# Shaping a minibinder for the surface of HisH

The target is HisH, a subunit of imidazole glycerol phosphate synthase from Bacillus cereus. The site poses a mixed chemical problem: aromatic and methionine side chains lie beside charged residues and loops with exposed backbone. A binder must cover nonpolar surface while leaving polar groups with water or another hydrogen-bond partner.

Target sequence: MIAIIDYGMGNIRSVEQALKYIGAEYIVTSNKKEILRSDGVILPGVGAFPKAMDVLEERDLVCVLKEVCDIGKPLLGICLGMQLLFERSEELKDCSGLGLLPGEIRKLKVSYKIPHMGWNELRKEREFPLWNGLVDGSFVYYVHSYYADCPDEIVCGVSDYGMQVPGFVAKGNVFGAQFHPEKSGEIGMQILKNFQGVVEAWKSSQLSI

Starting binder, 77 residues: QEEKIELTEEELEKYEKALDKVIEAMYEEPLVPEQPGKDGRPNYKAMHRLGKRLIEEDGDEEVTPEGFKRFLRYLKQ

In silico complex, binder last:
């Protein structure tokens, strides 16, 4: 079962519908016990990084997300949710993130329109479970003004938008997509199905304990 | 022939919400005839047709089929 964290920052309906579409079992929740009882976690989000961190702290979700990471439970951050996984952001003000991934969130510095909005090609940088069954250069839907300035070793996929934009990141059980898989058609559905596969593998490993 | 399209922050916000409804409908309706390709390439014509229908059904005067078409062109540039 996948827990979708509802902390009031963004429209989770698209994520729910995507999980329904692929036949995944899920719950929409902000309850700590339900999150910890789940087999995998999706942290969605749109909006400003500092506001999202304030809300996560207010609802005592920062500690829960760190515990999810510590026990090895699969965690996927989507768009703002991916950005929150990093150590800090310069959006609006200097703000600490969850610190689950190395790096910081910086504003796009390109000559193209900002936000980076629309479909763009996603190129493979490293094999990791979310690439399973995907064609290199598949299109995914972006809408963001900030990007992850992070070490190359966690970058699993990139898009070209006047600079190399990290689209996929991963370290251990922590995954991130700067784009919206829930809005990326069949490619996005396959990405979410691949994450479901990671969740099922983790769940199976826990049953032997 | 590339005429640059500029949209205000308010226009982007309104029409992104309209796009969200289109995307949701494309996966919920069993009769949607055109899906994104296997590589995820967008089908702008299908999105425009479905968007026009949904906008006209909703009756929101701030969001128009013409505005949505212009928004999709903005996304392509």
């Amino acid at each position: 079962m996948i827990a979708i964290i509802d902390y009031g920052m963004g429209n989770i309906r698209s994520v729910e519908q995507a999980l329904k579409y692929i036949g995944a079992e899920y719950i929409v929740t902000s309850n700590k016990k339900e999150i910890l009882r789940s087999d995998g976690v999706i942290l969605p989000g749109v909006g400003a990084f500092p506001k999202a961190m304030d809300v996560l702290e207010e609802r005592d979700l920062v500690c829960v997300l760190k515990e999810v990471c510590d026990i090895g439970k699969p965690l996927l951050g989507i768009c703002l949710g991916m950005q929150l996984l990093f150590e800090r952001s310069e959006e609006l003000k200097d703000c600490s993130g969850l610190g689950l991934l190395p790096g910081e969130i910086r504003k796009l510095k390109v000559s193209y329109k900002i936000p980076h909005m629309g479909w763009n090609e996603l190129r493979k940088e490293r094999e990791f479970p979310l690439w399973n069954g995907l064609v290199d250069g598949s299109f995914v839907y972006y809408v963001h003004s900030y990007y992850a300035d992070c070490p190359d070793e966690i970058v699993c996929g990139v898009s070209d938008y006047g600079m190399q934009v990290p689209g996929f990141v991963a370290k251990g059980n922590v995954f991130g997509a700067q784009f919206h898989p829930e809005k990326s058609g069949e490619i996005g559905m396959q990405i979410l199905k691949n994450f479901q596969g990671v969740v099922e593998a983790w769940k199976s490993s826990q049953l032997s304990i | 022939q590339e005429e640059k399209i500029e949209l205000t922050e308010e226009e982007l916000e309104k029409y992104e919400k309209a796009l969200d409804k289109v995307i949701e409908a494309m996966y919920e309706e069993p009769l949607v005839p055109e899906q994104p390709g296997k590589d995820g390439r967008p089908n702008y014509k299908a999105m425009h047709r479905l968007g026009k229908r949904l906008i006209e059904e909703d009756g929101d005067e701030e969001v128009t089929p013409e505005g949505f078409k212009r928004f999709l062109r903005y996304l392509k540039q």

All structures here are computed rather than measured, as is every verdict on whether a mutation helps binding, harms it or leaves it alone.

At the start, the binder's first helix sets Leu19 against target Trp119 and Tyr141, pairs Asp20 with target Lys183, and rests Tyr27 on target Tyr21. Binder Pro42 and Met47 also meet target Trp119, while binder Leu12, Phe71 and Leu75 gather around target Met117.

## Leu19→Phe

By the model, Leu19→Phe is about as likely to bind as the starting design, and it is not kept. In the first helix, either side chain lies against target Trp119 and Tyr141. The pose shifts, and binder Asp39 loses its backbone hydrogen bond to target Phe139. The ring seems to fit without offering a net advantage.

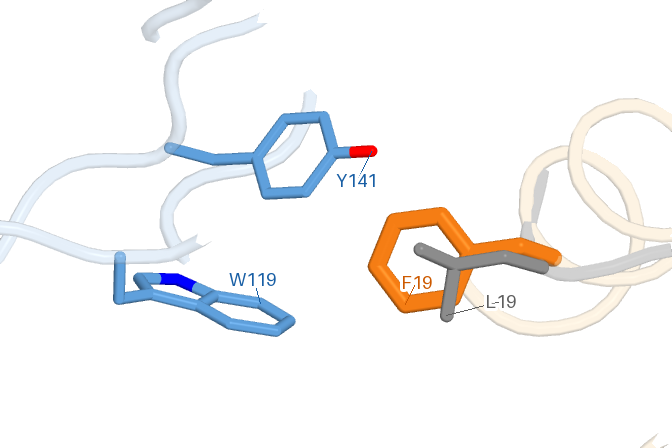
Leu19→Phe beside target Trp119 and Tyr141, with the old side chain gray, the new one orange and target residues blue. Only one of the repeated predictions is pictured each time, with dashes for its possible hydrogen bonds; the discussion ignores those that don't recur across predictions.

## Thr8→Ser

Thr8→Ser leaves the predicted likelihood of binding about the same, so the starting design stays. Neither small hydroxyl side chain makes steady contact from this loop. Contacts rearrange elsewhere, with binder Gly40 replacing Asp39 as the backbone partner of target Phe139.

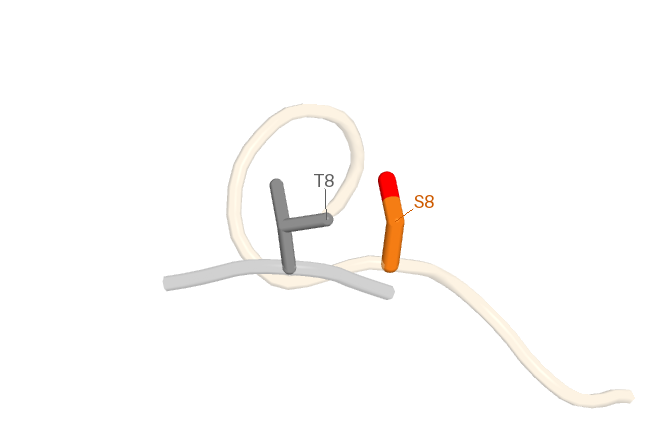
Thr8→Ser, with no target residue near enough to draw.

## Met47→Tyr

With Met47→Tyr, the model finds the binder more likely to bind, and this becomes the best design so far. Both residues reach target Trp119 from the third helix. Since the partner is unchanged, the gain may come from fit: a flat, rigid ring could cover the indole better than a flexible methionine.

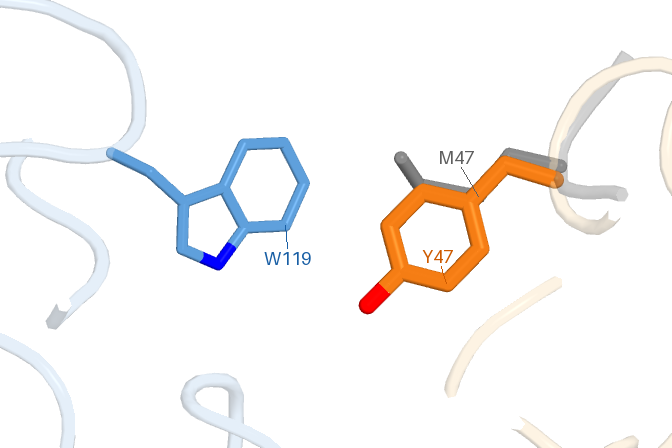
Met47→Tyr beside target Trp119.

## Pro42→Tyr

Pro42→Tyr is far less likely to bind, by the model, and is discarded. The loop proline sits against target Trp119, whereas the variant cannot be placed reliably on the target. Tyrosine may be too bulky, or the loop may miss proline's rigidity, but there are no dependable new contacts to settle the matter.

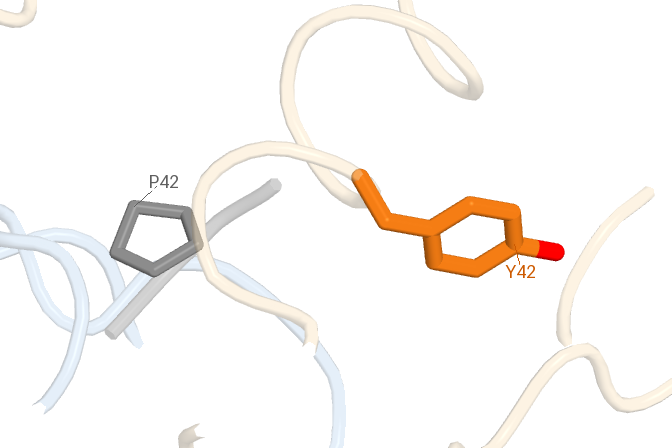
Pro42→Tyr, with the old binder laid onto the new pose and no target residue close enough to draw.

## Asp39→Ser/Tyr44→Phe/Tyr47→Thr

The model rates Asp39→Ser/Tyr44→Phe/Tyr47→Thr far less likely to bind, and it too is dropped. In the best design so far, loop residue Asp39 shares a backbone hydrogen bond with target Phe139, and both third-helix tyrosines touch target Trp119. The variant has no trustworthy pose. Losing the ring at binder position 47 is a plausible cause, but the mutations cannot be separated.

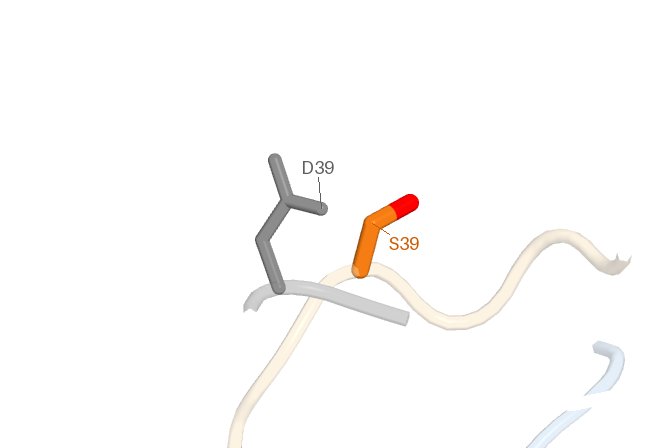
Asp39→Ser, with the old binder superimposed on the new pose and no target residue within drawing range.

## Leu75→Ala

Leu75→Ala makes binding less likely in the model, so leucine stays. From the fourth helix, leucine covers target Met117 and Gly118, while alanine touches target Trp119 instead. The salt bridge from binder Glu24 to target Arg13 also disappears. A methyl group probably leaves too much of this patch uncovered.

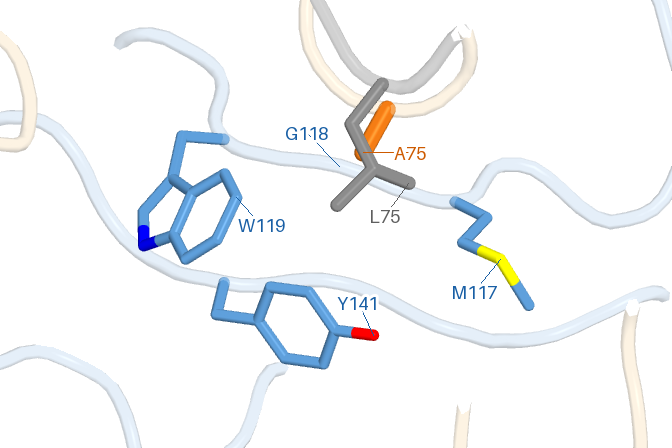
Leu75→Ala with target Met117, Gly118, Trp119 and Tyr141.

## Glu16→Met/Leu19→Phe/Pro36→Tyr

Glu16→Met/Leu19→Phe/Pro36→Tyr is far more likely to bind, by the model, and all three mutations join Tyr47 in the best design so far.

In the first helix, Glu16 lies against target Val143, while its replacement meets target Met117, a natural nonpolar pairing. Phe19 keeps leucine's partners. In the loop, Pro36 touches target Glu186, but tyrosine spreads across target Phe139 and the stretch from Ser184 to Ile187. It also hydrogen-bonds to the target backbone at Phe139 and Ser184.

A ring with a polar tip appears well suited to this mixed surface. Still, no single mutation can take the credit, and Phe19 made no evident difference on its own earlier.

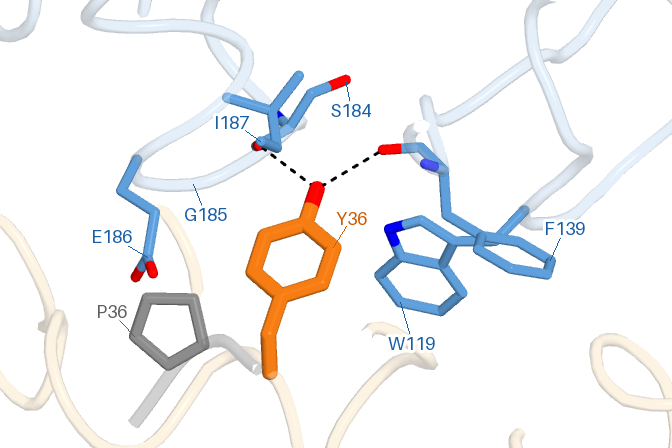
Pro36→Tyr among target Trp119, Phe139 and Ser184 through Ile187.

## Pro33→Lys

The modelled chance of binding holds steady with Pro33→Lys, which is not adopted. Both second-helix residues only graze target Glu186. Lysine forms no salt bridge with it, a reminder that nearby opposite charges need not pair.

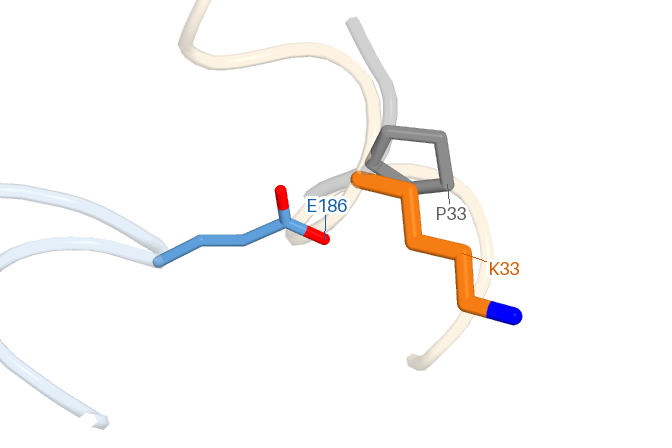
Pro33→Lys near target Glu186.

## His48→Phe

His48→Phe is predicted to be less likely to bind and is set aside. Neither residue has a lasting target contact from the third helix. Elsewhere, binder Tyr36 stops resting against target Phe139, and binder Glu24 loses a backbone hydrogen bond with target Gln17. The effect may be indirect, as local contacts do not explain it.

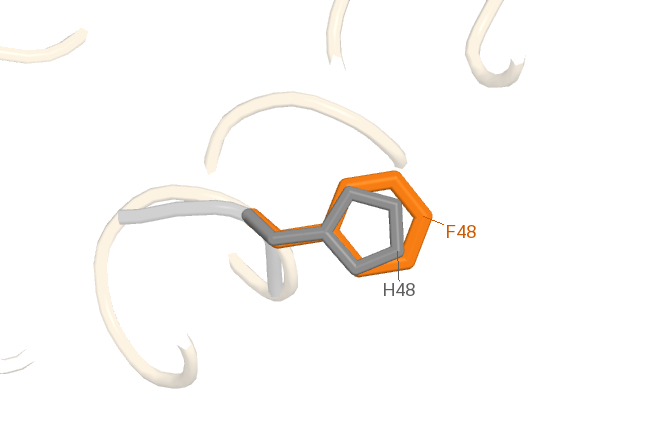
His48→Phe, with no target residue close enough to show.

## Pro30→Lys

Pro30→Lys gives a variant that the model considers more likely to bind, and it is carried forward. Neither proline nor lysine holds a steady target contact from this loop, so the contacts leave the gain unexplained. Altered backbone freedom or overall charge could contribute.

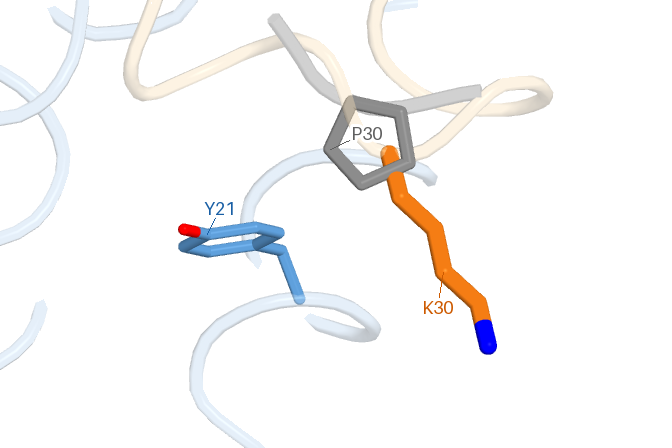
Pro30→Lys with target Tyr21.

## Phe19→Ile/Gln35→Tyr/Arg41→Ala

Binding is far less likely with Phe19→Ile/Gln35→Tyr/Arg41→Ala, according to the model, and none of the mutations is kept. Isoleucine retains target Trp119 but loses Tyr141. In the second helix, Gln35 hydrogen-bonds to the backbone of target Gly185, whereas tyrosine finds no stable partner. Alanine, like the loop arginine, touches target Phe139.

Leucine and phenylalanine both span the target's aromatic pair, so isoleucine's branching near the backbone may be a poor fit. Its share of the loss is unknown.

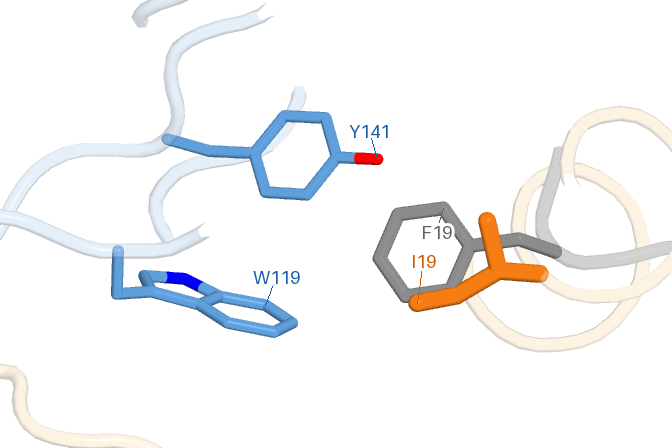
Phe19→Ile beside target Trp119 and Tyr141.

## Asp20→Glu/Pro33→His/Pro42→Val

Asp20→Glu/Pro33→His/Pro42→Val comes out slightly less likely to bind in the model and is not retained. The longer acid preserves the salt bridge to target Lys183, and histidine makes fuller contact with target Glu186. Valine keeps target Trp119 but loses Phe139, as binder Arg41 also does. Thinner coverage of that phenylalanine may account for the small decline.

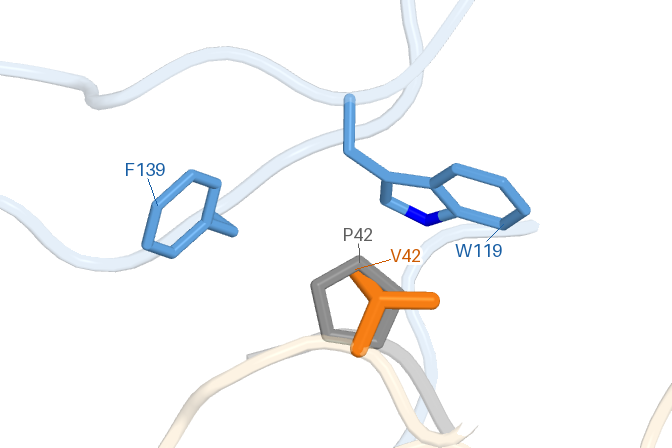
Pro42→Val with target Trp119 and Phe139.

## Tyr36→Trp

By the model, Tyr36→Trp is less likely to bind, so tyrosine remains. Tryptophan still meets target Phe139 and Ile187, but gives up contact with target Trp119 and Ser184, along with the hydrogen bonds to the target backbone. This single mutation suggests that tyrosine's shape and hydroxyl matter more here than aromatic area.

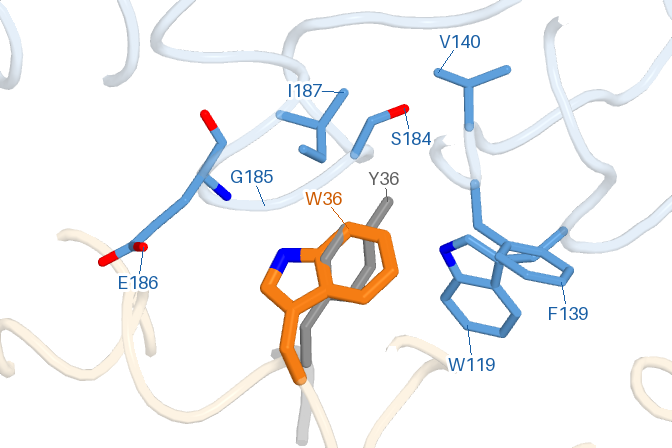
Tyr36→Trp among target Trp119, Phe139, Val140 and Ser184 through Ile187.

## Phe19→Leu/Tyr36→Pro/Tyr47→Met

Phe19→Leu/Tyr36→Pro/Tyr47→Met restores three starting residues and is far less likely to bind, by the model, so it is discarded. Leu19 and Met47 keep their predecessors' aromatic partners. Pro36 touches only target Ile187, without tyrosine's hydrogen bonds, and binder Gln35 lets go of target Gly185. The result agrees with the single mutations favoring tyrosine at positions 36 and 47, though it cannot apportion the loss.

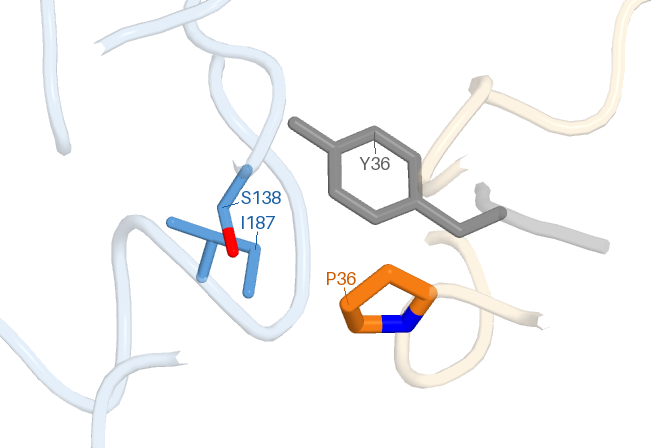
Tyr36→Pro near target Ser138 and Ile187, with the old binder laid onto the new pose.

## Gln35→Leu

With Gln35→Leu, the model finds binding about as likely as before, and glutamine stays. Leucine loses the hydrogen bond to target Gly185 and has no steady contact. Meanwhile, binder Tyr36 switches its hydrogen bonding from target Phe139 and Ser184 to the backbone of target Lys183, and binder Asp39 regains its backbone bond to target Phe139. These new bonds may offset the losses.

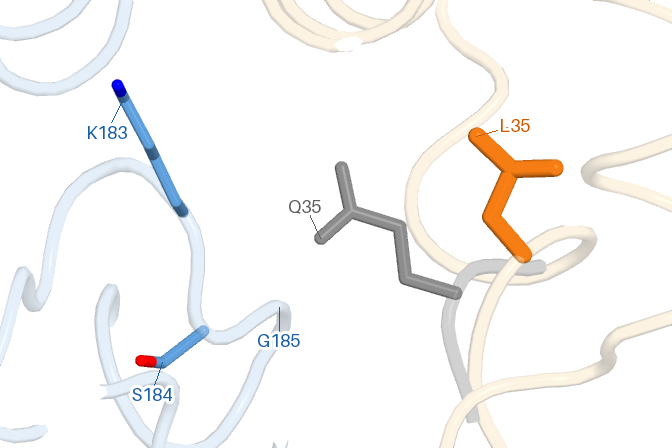
Gln35→Leu near target Lys183, Ser184 and Gly185.

## Met16→Ile/Val32→Lys/Tyr47→Lys

The model judges Met16→Ile/Val32→Lys/Tyr47→Lys far less likely to bind, and the best design so far stands. Isoleucine keeps target Met117 and adds Pro115. In the second helix, Val32 lies against target Tyr21 and Gly185, but lysine holds neither. Lys47 only brushes target Trp119, and the pose shifts. Putting charges where uncharged side chains covered aromatic rings is a likely cost, though no mutation is isolated.

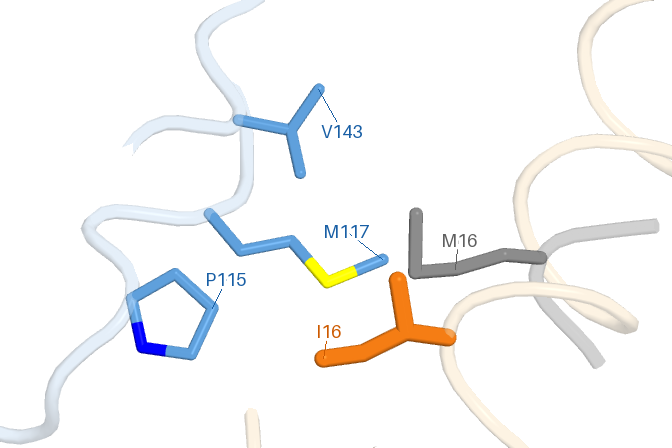
Met16→Ile with target Pro115, Met117 and Val143.

## What this target wants from a binder

The best design overall carries Glu16→Met/Leu19→Phe/Pro30→Lys/Pro36→Tyr/Met47→Tyr. By the model, it is far more likely to bind than the start, and its interface is predicted with confidence.

Final sequence: QEEKIELTEEELEKYMKAFDKVIEAMYEEKLVPEQYGKDGRPNYKAYHRLGKRLIEEDGDEEVTPEGFKRFLRYLKQ

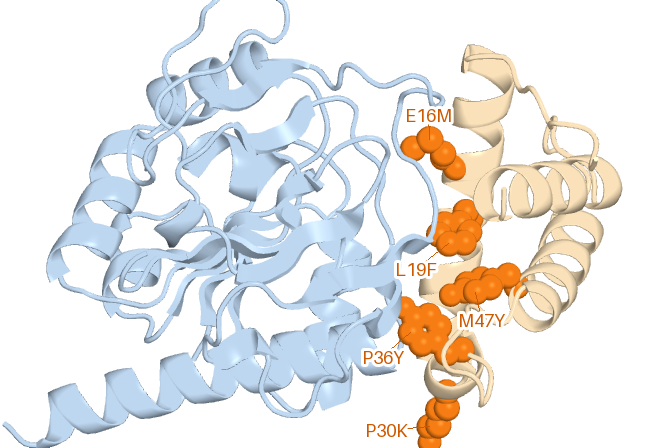
The final complex, with the target pale blue, the binder pale orange and side chains that differ from the start as orange spheres.

The predictions favor uncharged cover around target Trp119: tyrosine at binder position 47, proline at 42, and leucine or phenylalanine at 19, reaching target Tyr141 as well. Binder Tyr44 adds to this cluster. Around target Met117 sit binder Leu12, Met16, Phe71, Tyr74 and Leu75, with leucine preferred to alanine at the last position.

On the polar side, they favor tyrosine at binder position 36, where it can both cover surface and hydrogen-bond to the target backbone. Either acid at binder position 20 pairs with target Lys183. Binder Glu24 and Tyr27 engage the target helix around Gln17, though neither was varied. Lysine is preferred to proline at binder position 30 for unclear reasons, while positions 8, 33 and 35 tolerate the single mutations tried.

The predictions argue against tyrosine at binder position 42, tryptophan at 36 and phenylalanine at 48. With less certainty, because the evidence comes from combined mutations, they also discourage isoleucine at 19, lysine at 32, and a small or charged side chain at 47.